Nanobody variants against a Bacteroidota DUF493 protein

An alanine one place from the C-terminus of the target, a DUF493 domain-containing protein from Bacteroidota, offered its backbone for hydrogen bonding amid a cluster of hydrophobic side chains. The starting nanobody was modelled against this site. All structures and binding outcomes here were predicted by computation, and none was measured.

Target sequence: MKDVFEGLKEKLQDQEWPAVYFFKFVCPNDNETVAKVVAHFNEESEIEYHNSRTGKYVSVSVKELMLDVDSIIDIYQKVATIKGVIAL

Starting nanobody: EVQLVESGGGLVKPGGSLRLSCAASGRTFSDSIMAWFRQAPGKEREFVSAIFPDGETEYADSVKGRFTISRDNAKNSLYLQMNSLRAEDTAVYYCAAARDAFLVTAPRVWDYWGQGTLVTVSS

Co-folded model of the target and the binder:
Amino acid sequence: MKDVFEGLKEKLQDQEWPAVYFFKFVCPNDNETVAKVVAHFNEESEIEYHNSRTGKYVSVSVKELMLDVDSIIDIYQKVATIKGVIAL
Amino acid sequence: EVQLVESGGGLVKPGGSLRLSCAASGRTFSDSIMAWFRQAPGKEREFVSAIFPDGETEYADSVKGRFTISRDNAKNSLYLQMNSLRAEDTAVYYCAAARDAFLVTAPRVWDYWGQGTLVTVSS
Repeated sequence: MKDVFEGLKEKLQDQEWPAVYFFKFVCPNDNETVAKVVAHFNEESEIEYHNSRTGKYVSVSVKELMLDVDSIIDIYQKVATIKGVIAL
Repeated sequence: EVQLVESGGGLVKPGGSLRLSCAASGRTFSDSIMAWFRQAPGKEREFVSAIFPDGETEYADSVKGRFTISRDNAKNSLYLQMNSLRAEDTAVYYCAAARDAFLVTAPRVWDYWGQGTLVTVSS
């Protein structure tokens, strides 16, 4: 079974690194889930939060300097284990 | 078991509009993330738009402002209103569904696919 991240990894290796990467996640709107997501990022990272129209979800946008593609994929793999979280 | 059937494709002039439909069978439609993808000849399948169970939407930059995704859970139907169509929008359009797709722009995360409906934008 091919890794769902294989195509993304090959696409990202076509650009130069280090570079700032934009992550966007949609999370259930509860503090524990959001904390699990943001824990994977440096405290200096720019993080923006936006609630969905109903307040049921919060989008978490993270701008962080990433050194290489493998670091980006690692974050996606770790966040993927968090129940209810979607990456964009 | 989920089956998805697209309809509404056809030939349209640049600047025109089309509305695509996707009929879903199965009881999990309202809990599913639904999406449209497209594949132009000789190109890889690319993300167009997604709609989440709560109605939140996302769009590829190339279609943002021109396309509108919507869902009708009572009818188990997904829609794509396509306005201001351009020649580069010519593609086979696919409906897709997943319960727990993490990276929604990646085709491999989607569990169910329709057979596609052809949209041709030409003078």

Numbering runs sequentially along each chain and follows no antibody scheme. That alanine, Ala87, formed backbone hydrogen bonds with Phe102 and Val104 in the nanobody's CDR3. Further along the loop, Arg108 and Val109 rested on target Val4, while CDR2 reached target Ile86, Tyr57 and the loop around Arg53. Each mutant was compared with its parent, the best design up to that point.

Leu103Met, in CDR3, gave a large predicted loss. The leucine had packed against target Phe5, Leu8 and Ala87, whereas the mutant could not be placed reliably. Methionine is also hydrophobic, so the branched shape or lower flexibility of leucine may have mattered.

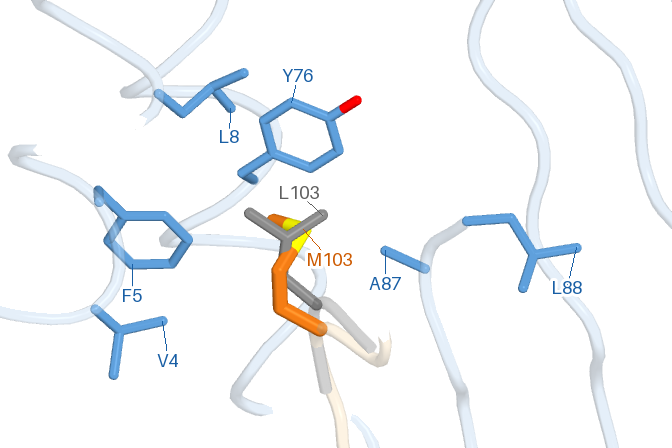
Leu103Met, with the old side chain in gray, the new one in orange and target residues, including Phe5, Leu8 and Ala87, in blue. Here and below, any dashes link polar atoms that lie close in one sampled model; the text follows the consensus of the predictions, so the two can differ.

Phe102Tyr, one position earlier, led to a predicted loss. The phenylalanine had sat among target Phe5, Phe25, Tyr76, Val79, Ala80 and the stretch from Val85 to Ala87. No dependable binding mode emerged with tyrosine, whose hydroxyl would probably be costly to bury in so nonpolar a pocket.

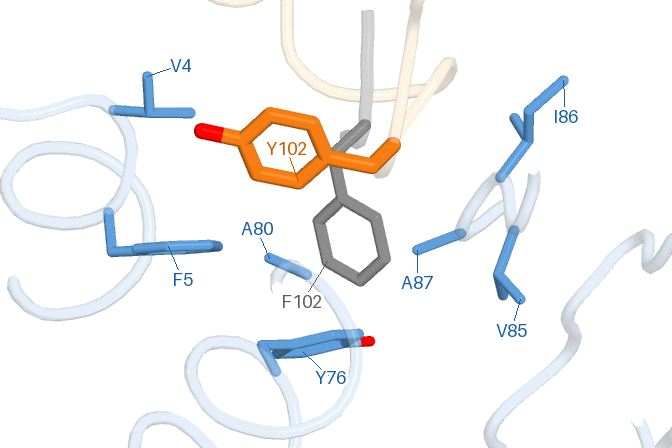
Phe102Tyr among target Phe5, Tyr76, Ala80 and Val85.

With Leu103Asn, the predicted loss was large. The contacts with target Phe5, Leu8 and Ala87 gave way to an uncertain arrangement. Asparagine is close to leucine in size, but its amide needs hydrogen-bond partners that these side chains were unlikely to supply.

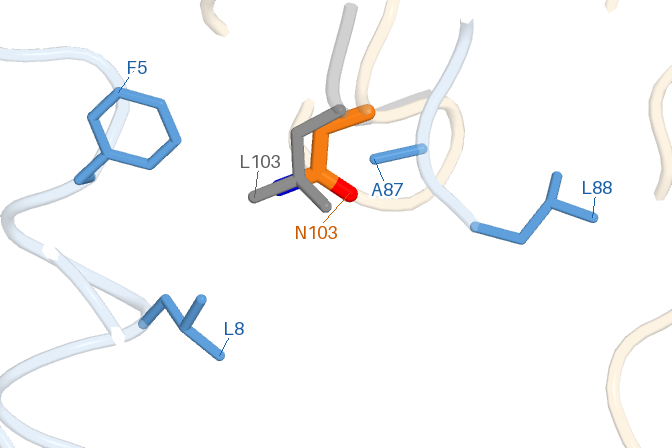
Leu103Asn laid onto the parent's pose, beside target Phe5, Leu8 and Ala87.

Val104Phe, also in CDR3, produced a large predicted loss. Valine had lain against target Ile86 and Leu88 while its backbone paired with Ala87. The mutant had no trustworthy placement, perhaps because a rigid ring was too bulky to let the two backbones meet.

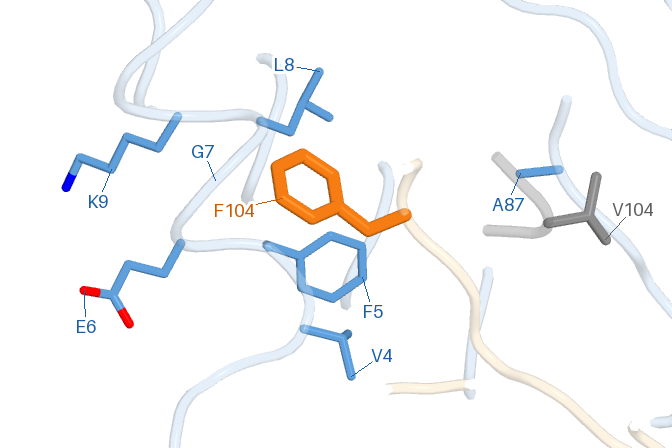
Val104Phe laid onto the parent's pose, with target Val4 through Lys9 and Ala87.

Leu103Tyr came out as a predicted loss. The model could not settle what replaced leucine's packing on target Phe5, Leu8 and Ala87. A long, flat side chain with a polar tip plausibly fitted that surface less well.

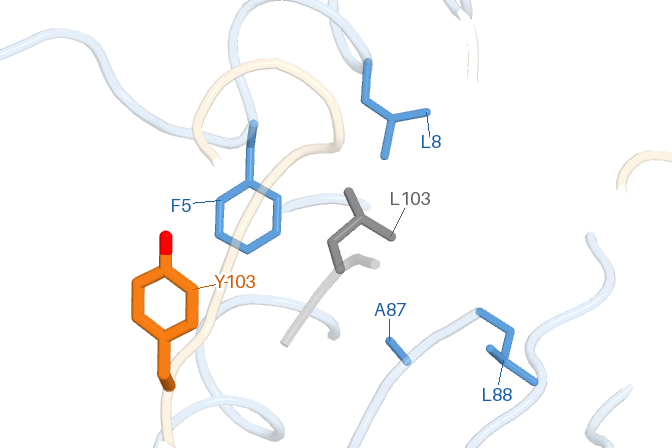
Leu103Tyr superimposed on the parent's pose, near target Phe5, Leu8 and Ala87.

Arg108Gln, later in CDR3, left predicted binding about the same. Glutamine leaned on target Val4 as arginine had, suggesting that the charge was dispensable in this parent. Binder Glu56 added a hydrogen bond to target Thr54 and contact with Tyr57, and binder Glu58 reached target Val26, without net benefit. The starting design remained the parent.

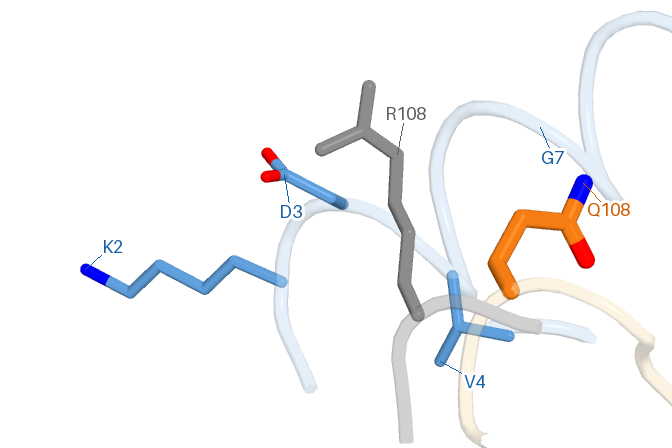
Arg108Gln beside target Asp3, Val4 and Gly7.

Val104Leu brought a predicted gain and was carried forward. Leucine kept the packing on target Ile86 and Leu88 and the backbone bond to Ala87, and its extra reach may have filled the space better. Framework Phe47 now met target Leu88, and binder Asp54 and Glu56 gained hydrogen bonds to target Tyr57 and Thr54, respectively. Binder Leu103 lost contact with target Leu8.

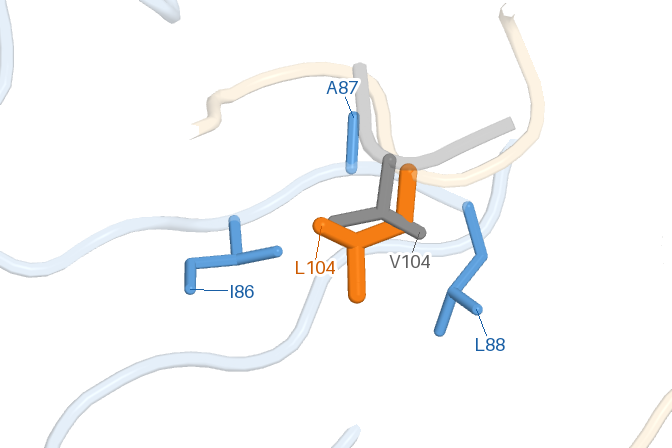
Val104Leu against target Ile86, Ala87 and Leu88.

Leu104Ile made no appreciable difference to the prediction. Isoleucine preserved the contacts with target Ile86, Ala87 and Leu88. Elsewhere, binder Leu103 picked up target Val4 as binder Phe47 let go of target Leu88. Either isomer appeared to suit the position, and the parent kept leucine.

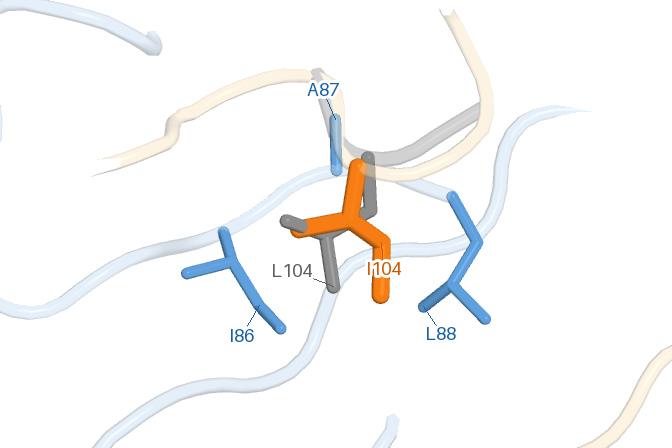
Leu104Ile against target Ile86, Ala87 and Leu88.

A predicted loss followed Val109Phe in CDR3. Valine had touched only target Val4, and the ring extended to Phe5 as well, but binder Phe102 lost its contact with target Ile86. Added bulk at this edge may have disturbed the seating of the loop's central residues.

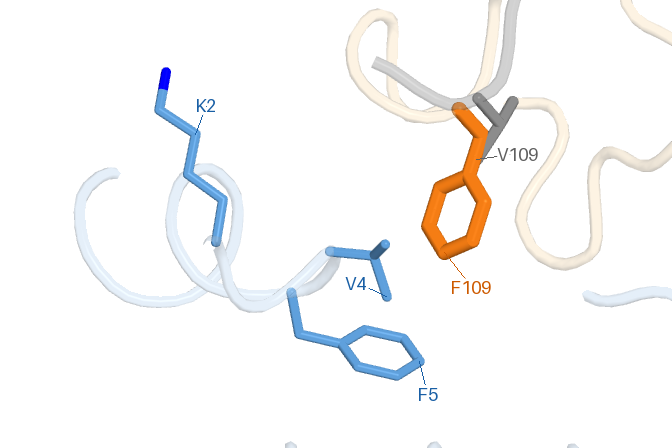
Val109Phe near target Lys2, Val4 and Phe5.

Val109Ala yielded a predicted gain and joined Leu104 in the parent. Alanine only grazed target Val4, which valine had packed against, and binder Leu103 now reached that residue. Together with the phenylalanine result, this suggested that a small side chain let the target's first helix settle better against CDR3.

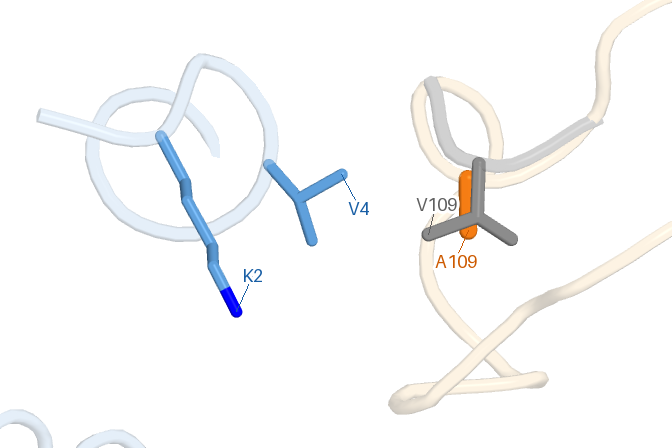
Val109Ala near target Lys2 and Val4.

Arg108Phe caused a large predicted loss. In this parent, arginine lay along target Asp3, Val4 and Gly7 and formed a salt bridge with Asp3. The mutant's position on the target was uncertain. Phenylalanine could not pair with the acid and was probably less able to adapt to the helix surface.

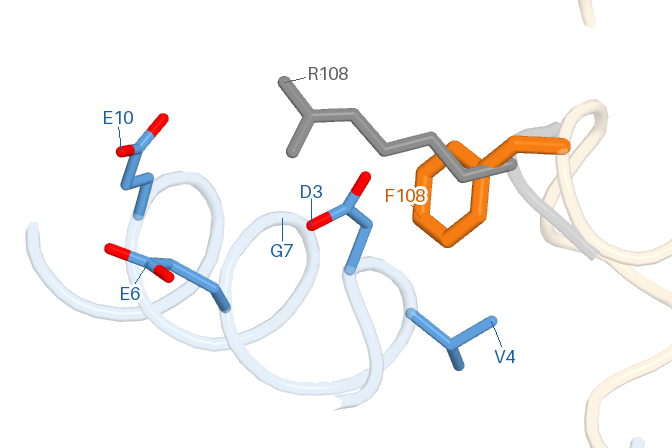
Arg108Phe beside target Asp3, Val4, Gly7 and Glu10.

For Arg108Tyr, the result was a predicted loss. Tyrosine retained target Val4 and Gly7 but gave up Asp3 and the salt bridge, and binder Leu103 slipped off target Val4. Its hydroxyl may have made it more tolerable than phenylalanine beside this acidic helix. Since glutamine had been neutral in an earlier parent, flexibility and polarity seemed a better explanation than charge alone.

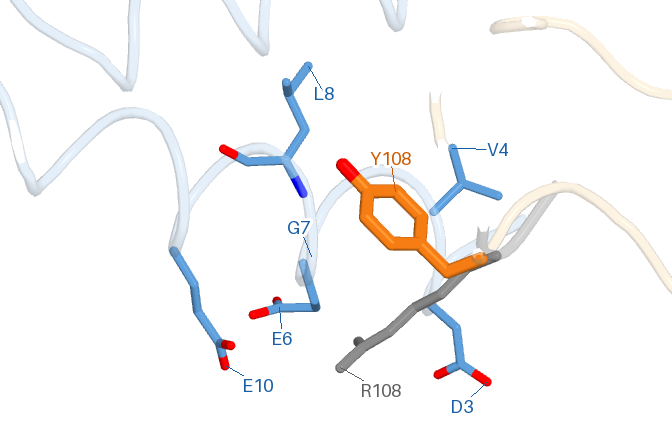
Arg108Tyr beside target Asp3, Val4, Gly7 and Leu8.

Phe52Leu, in CDR2, registered a predicted gain and was kept. The ring had packed on target Ile86, whereas leucine made only glancing contact with Ile86 and Tyr57. Binder Phe102 recovered a contact with target Phe25 that the starting design had made, while binder Leu103 left target Val4. Trimming CDR2 may have helped Phe102 settle into its pocket, though leucine's own contacts did not explain the gain.

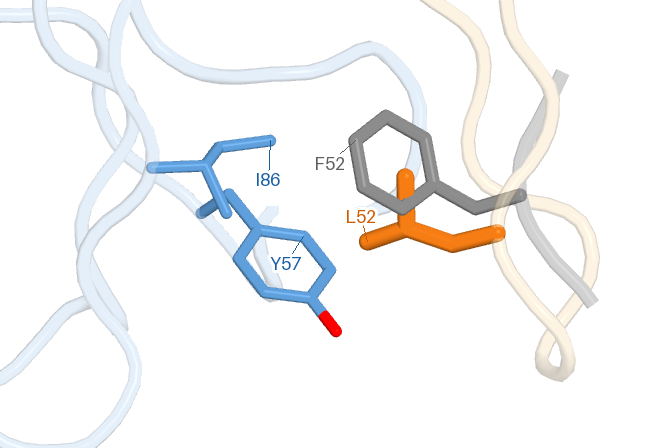
Phe52Leu with target Tyr57 and Ile86.

Leu103Val resulted in a large predicted loss. Leucine had by now packed on target Phe5, Tyr76 and Ala87, and valine met Val4 and Leu8 instead. Binder Phe102 also lost target Phe25. Binder Arg108 gained a hydrogen bond to the backbone of target Asp3 and a salt bridge with Glu10, but these apparently could not compensate for poorer central packing.

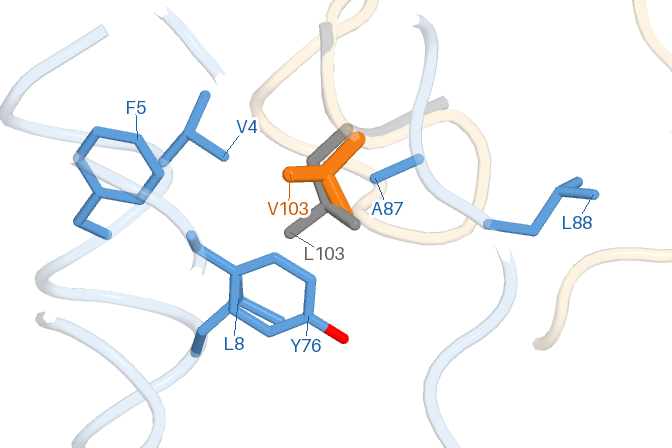
Leu103Val among target Val4, Phe5, Leu8, Tyr76 and Ala87.

The predicted loss from Leu103Ala was also large. The mutant found no convincing position on the target. A methyl group was presumably too short to span target Phe5, Tyr76 and Ala87 as leucine had.

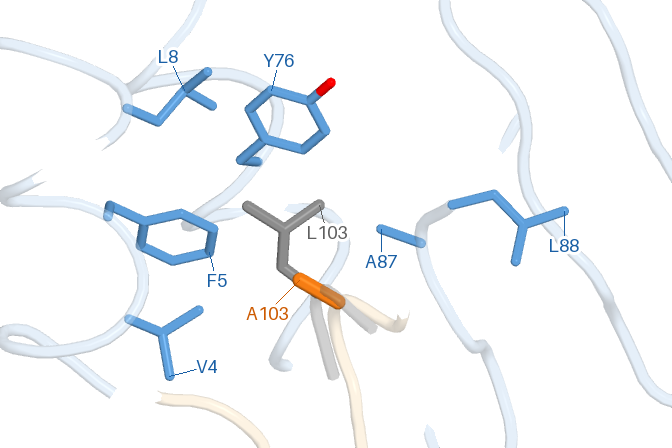
Leu103Ala among target Phe5, Tyr76 and Ala87.

Phe102His incurred a large predicted loss. Histidine kept the backbone bond with target Ala87 and added a hydrogen bond to the backbone of Ala80, but its packing shrank from the whole pocket to Ala80 alone. CDR2 contacts rearranged, with binder Asp54 switching its hydrogen bond from target Tyr57 to Thr54, and binder Phe47 lost target Leu88. The smaller, more polar ring seemed a poor substitute in this hydrophobic space.

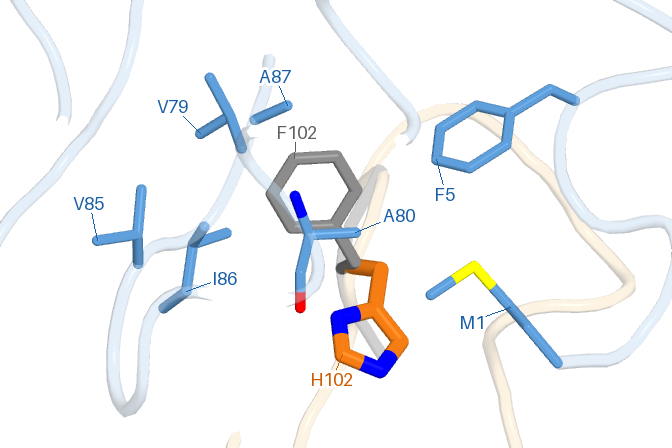
Phe102His among target Phe5, Val79, Ala80, Val85 and Ala87.

The best design overall combined Phe52Leu, Val104Leu and Val109Ala. It showed a large predicted gain over the start, and its interface was modelled with confidence.

Final nanobody: EVQLVESGGGLVKPGGSLRLSCAASGRTFSDSIMAWFRQAPGKEREFVSAILPDGETEYADSVKGRFTISRDNAKNSLYLQMNSLRAEDTAVYYCAAARDAFLLTAPRAWDYWGQGTLVTVSS

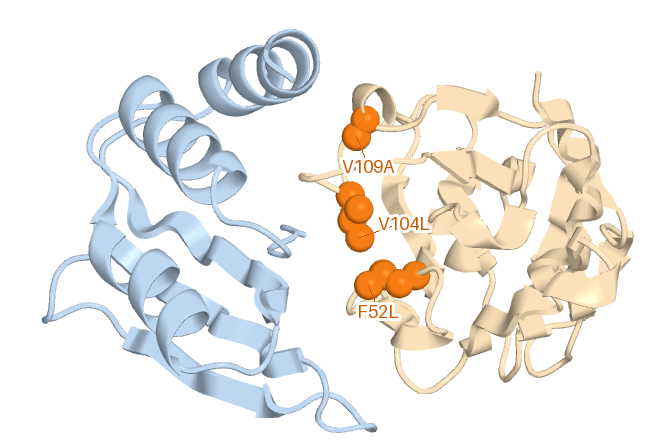
The final complex, with the target in pale blue, the nanobody in pale orange and the side chains from Phe52Leu, Val104Leu and Val109Ala as orange spheres.

The predictions favored an interface carried by binder positions 102 to 104, with their backbone paired to target Ala87. Position 102 did best as phenylalanine in the pocket lined by target Phe5, Phe25, Tyr76 and Val79, where both more polar rings fell short. Position 103 preferred leucine to methionine, asparagine, tyrosine, valine and alanine. Position 104 favored leucine or isoleucine against target Ile86 and Leu88, with valine behind them and phenylalanine far behind.

Around that core, the predictions favored less bulk, with leucine at binder position 52 and alanine at 109, and a flexible polar residue such as arginine at 108. Binder Asp54 and Glu56 supplied hydrogen bonds to target Tyr57 and Thr54, although neither was varied. The choices to avoid, on these predictions, were aromatic rings at 104, 108 or 109, a shortened side chain at 103, and polar groups at 102 or 103.